Designing a minibinder for an MBG domain

How can a small helical protein grip β-strands where nonpolar side chains lie among acidic ones? This site on an MBG domain-containing protein from Cyclobacteriaceae poses that problem: burying nonpolar surface is favorable, but stripping water from an unpaired charge is costly.

Target sequence: GVTITATDQTKVYGEANPTLTFTYGGLVNGDTKVTTEPSISTTATLNSGVGVYPITLEGGSDENYEITLVDGELEITKAGVSITATDQTKVYGEANPALTFTYSGLTNGDTKVTTEPSISTTAILNSGAGVYPITLEGGSDENYEIMLVDGELEITKAGVTITATDQTKVYGQANPALIFTYSGL

Starting binder, 69 residues: DIPEGIQAFVDLFFYFRELYLQGKITAEEFRKILEELMEYFRREYGGTRRLQRAMERARPIMEKLIASR

Folding the sequences together gives this model.
């Protein structure tokens, strides 16, 4: 007898199915195949989620062999996705900007993961000039392995204007437009 | 918008994760590759806090995957 075995395979969520193949065991007399080979198929499609799907052999015949078919499995594994906190800046004394993040690696037309991570920073209104983390935590999706990439909030020094005629200190507070105008870019 | 080096590390980590899932490298090989990758990126990009944190997140992902297989 001859055994025809579907080859176990894997793919990443969102990839096209691999070419399905099978192998022989028990061929003799220099034979390389049976007269009529079995068909091979799987129920997994491009959009199938993470999981294990059958690879099914059907049919096949040869007058010289009794054929035993052994089905296989196609495992669909999680796609990798990175979620990156967007770097931000503010001037000392300003409220924190909105914290946002972006994706890299989404597939199958997905626009987000099922459960998005939380995003936060240790910087507060009165935090001094310096660099503060923007931290991502959590997140999950059945079809994605999530890698989180933290960001940074830079607090820049406030500009002050001191003019000879006024002899007053506008110390500690300036809007970014004034700093931008005087910095010359 | 991703700091220099960090996205490259993440992309390579996911690339080798895929090779492991495909059976093209062993669990032992995957562990060695991750350590070499971390060493390379620390040396090339100075081991910044953000890079180090990303690398620290990668190891438990790898170990959990290996344990599940």

The structures here are computed and nothing is measured, so every effect on binding is a prediction. Each variant changes binder residues in the working design, the best so far, and is compared with it.

1. What does R17→L + R50→Q do? R17 in helix 1 pairs with target E145, and R50 in helix 3 with target D87 and E152. Predicted affinity decreases. The replacements still touch the target, but those salt bridges are gone, which probably explains the loss.

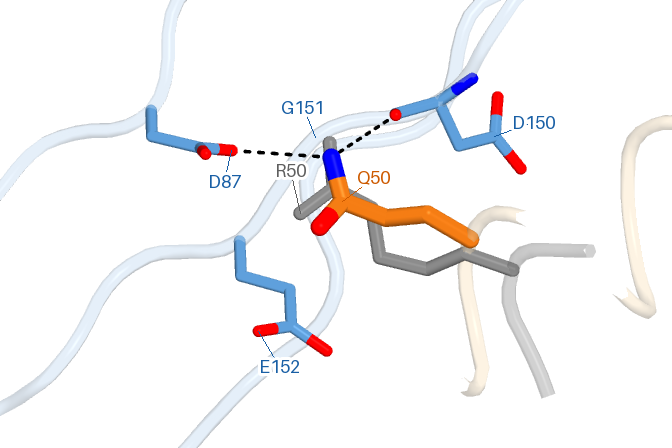
R50→Q beside target D87, D150 and E152, with the old side chain gray, the new one orange and target residues blue. In every panel, a dashed line is a polar contact in that particular model; only those that persist from model to model count as bonds in the text.

2. How does F13→W + E18→D + R49→N fare? In helix 1, F13 rests on target M147, and E18 on target V12, near E15. R49 in helix 3 grazes target P133 and D150. Predicted binding is essentially unchanged, and the working design stays. W13 keeps the methionine contact, while D18 and N49 touch little, suggesting that their predecessors contribute little.

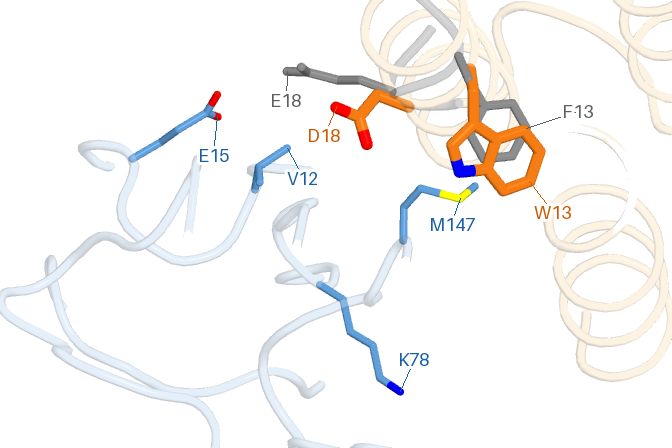
E18→D and F13→W with target V12, E15, K78 and M147.

3. What about F14→Y + R53→P + R69→Q? F14 in helix 1 covers target G80, V81, E145 and M147. R53 pairs with target E137 and D150, and the terminal R69 with target E75. Predicted binding is reduced. Y14 adds hydrogen bonds to the target backbone, but the lost salt bridges and a proline within helix 3 may outweigh them.

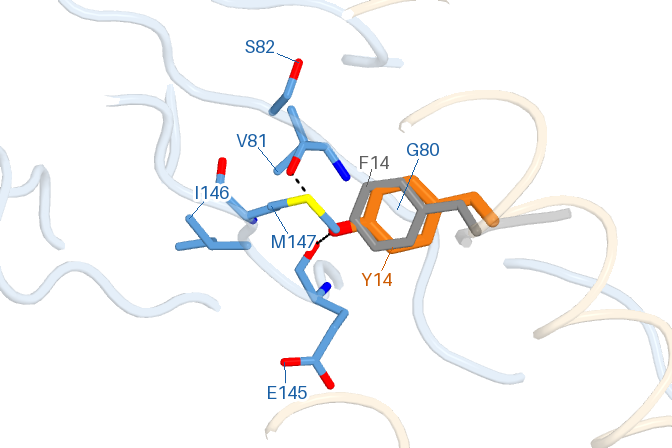
F14→Y with target G80, V81, E145 and M147.

4. What follows from R17→E + E18→Y + R57→L + R69→Y? The arginines pair with target E145, D150 and E75, respectively, and E18 touches target V12. The combination is predicted to be very damaging. The binder cannot be placed reliably, so its new contacts are unknown. Removing three positive charges opposite acids is a plausible cause.

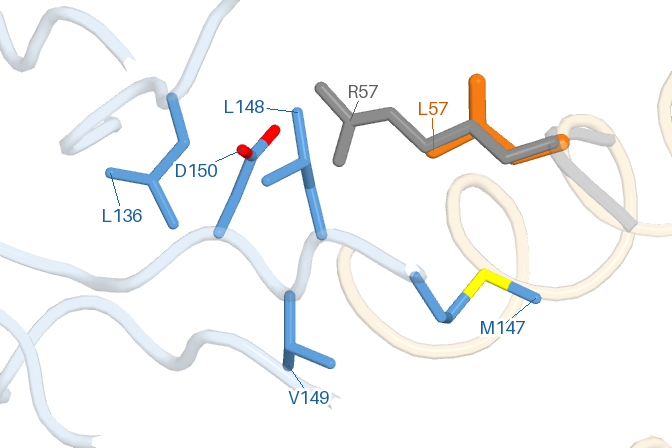
R57→L near target L136, L148 and D150, with the variant overlaid on the earlier design's pose.

5. How about I2→L + R17→K + R50→N + I61→M? I2 touches target T84, I61 lies on target E145 and M147, and the arginines bridge to target E145, D87 and E152. Predicted affinity decreases sharply. The binder shifts, and I6 leaves target V149. K17 keeps its salt bridge but N50 makes none, perhaps releasing an anchor.

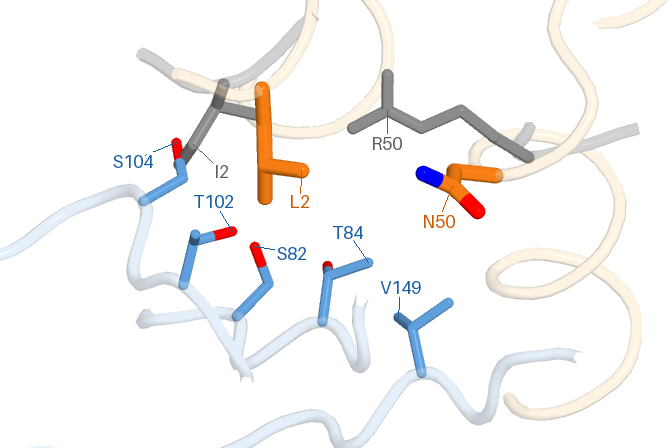
R50→N and I2→L near target T84, S104 and V149, with the earlier binder overlaid on the variant's pose.

6. What happens with A58→Q + R69→Y? A58 in helix 3 only brushes target M147, while R69 pairs with target E75. Predicted binding is greatly reduced, and no dependable placement emerges. Glutamine may crowd the space alanine occupies, and tyrosine cannot form the salt bridge, but the effects cannot be separated.

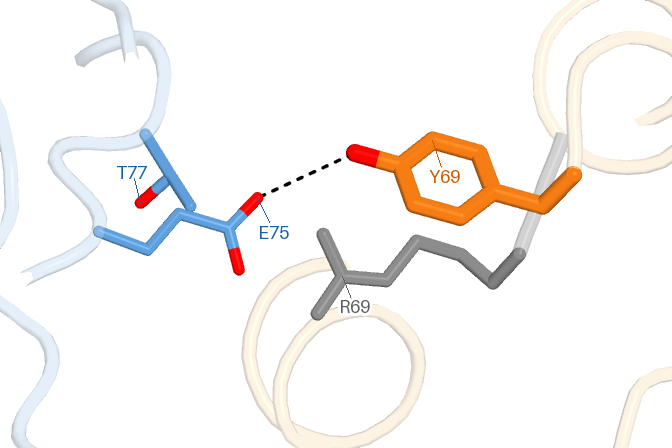
R69→Y with target E75 and T77.

7. What does R50→K + K64→R bring? R50 pairs with target D87 and E152, while K64 in helix 3 has no lasting contact. Predicted affinity increases, and this becomes the working design. K50 keeps the bridge to target D87 and rests against G151 and E152, while R64 finds no consistent partner here. These contacts do not explain the gain.

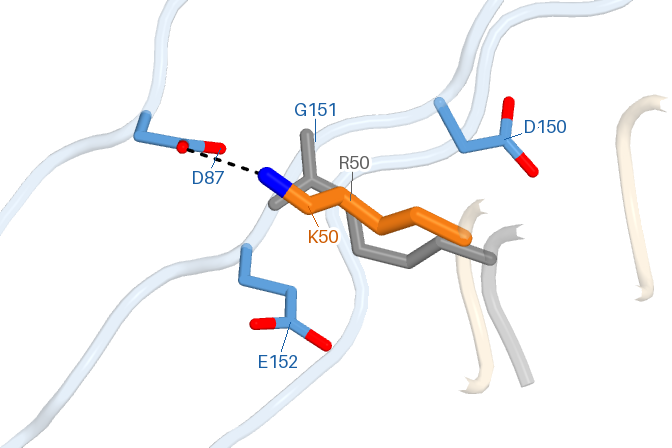
R50→K with target D87, G151 and E152.

8. How does V10→N + F13→S + K50→I + A58→F compare? V10 and F13 lie against target M147, A58 skims it, and K50 pairs with target D87. The variant is predicted to be severely damaging to binding, and its position on the target is uncertain. Polar groups beside methionine, a lost charge and extra bulk at position 58 could all contribute.

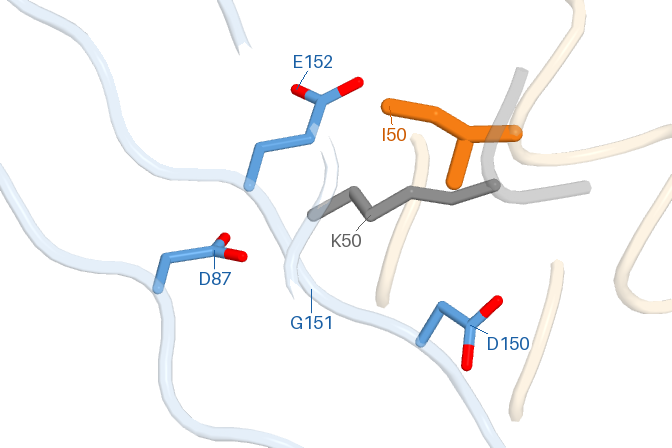
K50→I near target D87, G151 and E152, with the variant overlaid on the earlier design's pose.

9. What comes of P3→N + F16→Y + R49→Y + P60→A? Only R49 holds steady contacts, now with target P133 and E152. The set is predicted to be advantageous and is carried forward. N3 in helix 1 hydrogen-bonds to target D87, and Y49 stays against target P133. The new bond may help, as may removing a proline from helix 3.

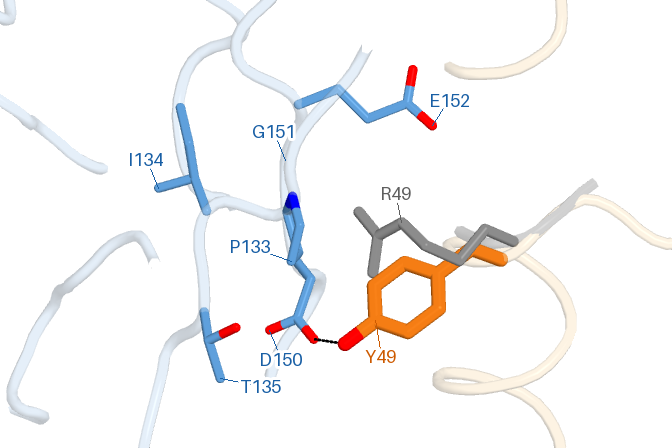
R49→Y with target P133, D150 and E152.

10. What is the effect of I6→H + F14→A + R57→L? I6 touches target V149, and F14 covers the patch around target V81. R57 in helix 3 pairs with target D150 and hydrogen-bonds to the target backbone at L136 and L148. Predicted affinity decreases steeply. No reliable arrangement emerges, probably because both helices give up contacts at once.

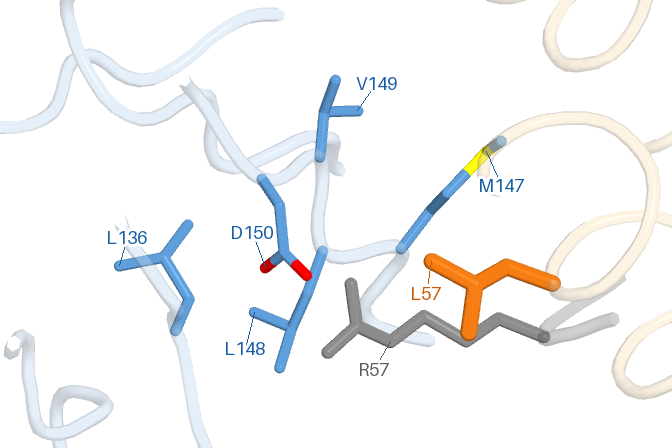
R57→L with target L136, L148 and D150.

11. Where does R17→Y + Q52→E + A54→V lead? R17 engages target E145 and the K78 backbone. In helix 3, Q52 has no regular partner and A54 grazes target M147. The changes are predicted to be tolerated, with no clear gain, and are not kept. Y17 hydrogen-bonds to target E145 and V54 reaches target V149, possibly offsetting the lost salt bridge.

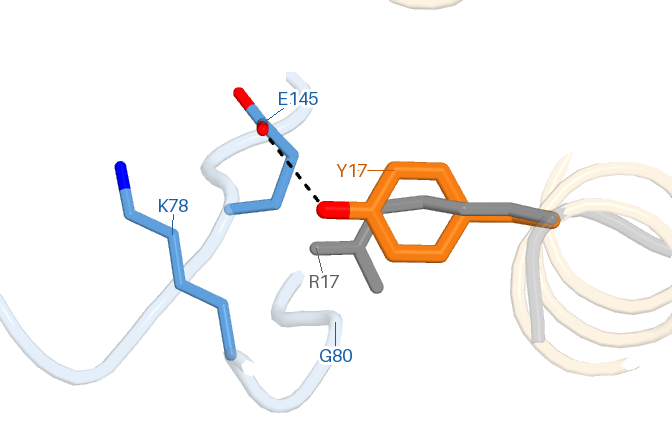
R17→Y with target K78, G80 and E145.

12. What about L21→N + R57→W + A58→W? L21 in helix 1 rests on target T77, R57 holds target D150 and nearby backbone, and A58 brushes target M147. Predicted binding is reduced. The binder sits differently, with both tryptophans on target G80 and V81, and N21 bonded to target E15. The large rings probably do not fit the original arrangement.

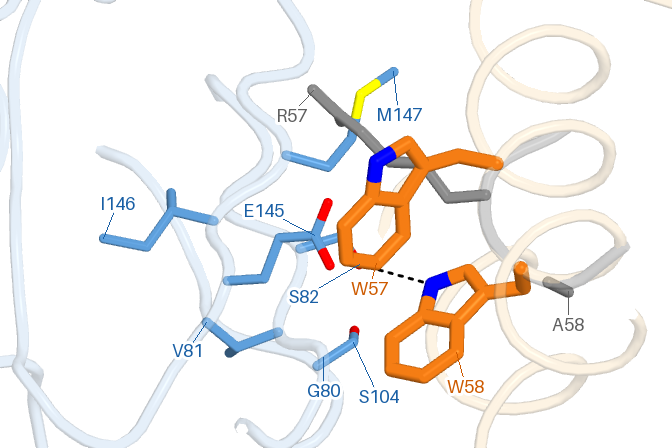
R57→W and A58→W near target G80, V81 and M147, with the earlier binder overlaid on the variant's pose.

13. How does Q22→G + A54→V + L65→A turn out? The old residues lightly touch target T10, M147 and E145, respectively. Predicted binding is improved, making this the working design. V54 settles against target M147 and V149, and I61 regains target M147. Fuller nonpolar packing is a likely reason, although the same valine brings no net gain in variant 11.

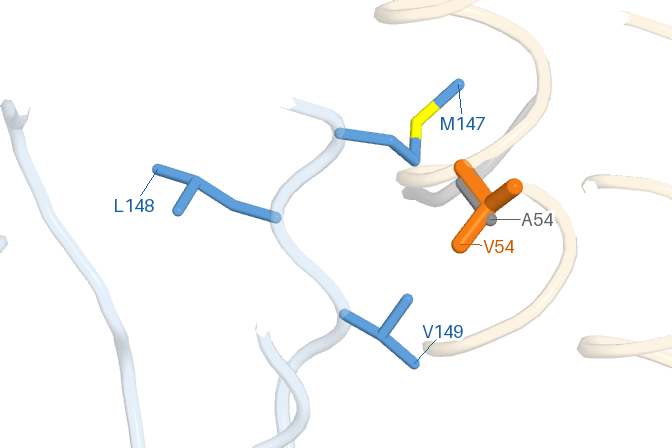
A54→V with target M147, L148 and V149.

14. What does N3→F + R69→Q do? N3 hydrogen-bonds to target D87, and R69 pairs with target E75. Predicted affinity decreases. F3 merely grazes target T84, Q69 has no stable partner, and Q7 loses its bond to target S82. Losing polar contacts at both ends of the binder probably accounts for the decline.

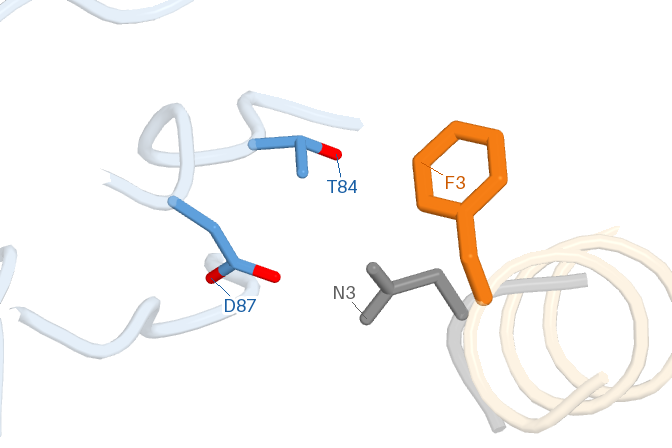
N3→F with target T84 and D87.

15. How does R17→Y + E44→R + G47→R + I61→M fare? R17 pairs with target E145, and I61 lies on target E145 and M147. E44 in helix 2 and G47 in the following loop lack steady contacts. The combination is predicted to be damaging. M61 keeps both partners, but Y17 trades the salt bridge for a hydrogen bond, V54 leaves target M147, and R57 loses target L136. These losses may add up.

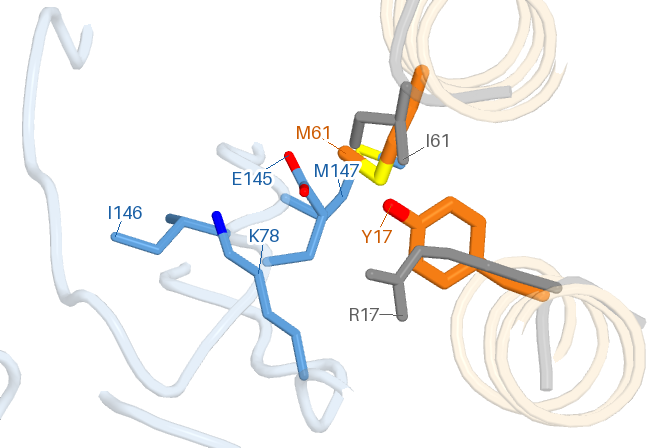
I61→M and R17→Y with target K78, E145 and M147.

16. What happens with Q7→M + V54→I? Q7 in helix 1 hydrogen-bonds to target S82, and V54 contacts target M147 and V149. Predicted binding is reduced. I54 keeps those partners, but I6 loses target V149 and M7 cannot make the hydrogen bond. The missing bond, crowding by isoleucine, or both may be responsible.

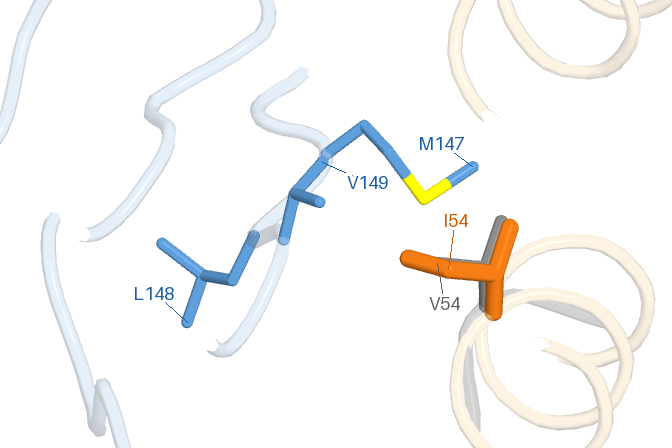
V54→I with target M147, L148 and V149.

The best design is variant 13, which carries R50→K + K64→R, then P3→N + F16→Y + R49→Y + P60→A, then Q22→G + A54→V + L65→A. Its predicted binding is greatly improved over the start, and its interface is modeled with confidence.

Final sequence: DINEGIQAFVDLFFYYRELYLGGKITAEEFRKILEELMEYFRREYGGTYKLQRVMERARAIMERAIASR

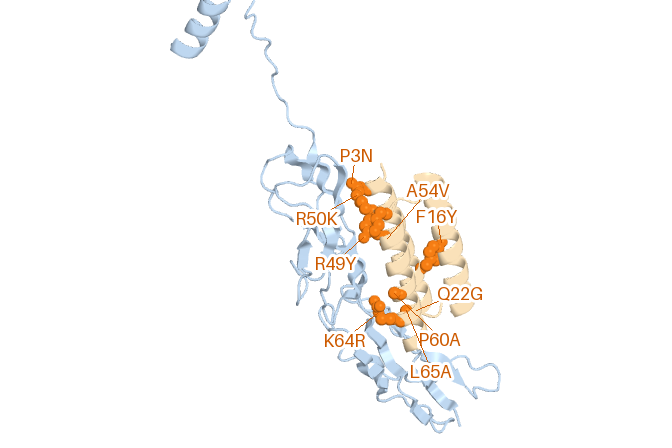
The whole final complex, with the target pale blue, the binder pale orange and side chains that differ from the start as orange spheres.

For this target, the predictions favor a nonpolar center with positive charges around it. Binder I6, V10, F13, F14, V54 and I61 cover the patch around target M147 and V149, and tryptophan appears acceptable at position 13. Around them, K50 pairs with target D87, R53 and R57 with target D150, and R69 with target E75. R17 pairs with target E145, as does R64 in the final model. N3 and Q7 supply hydrogen bonds to target D87 and S82, and L21 rests on target T77.

Because the changes come in groups, individual roles remain inferences. Still, the predictions favor keeping those polar partners, especially the backbone-binding R57, and a small residue at position 58. They argue against removing several positive charges together, introducing proline into helix 3, or replacing the central nonpolar side chains with small or polar ones.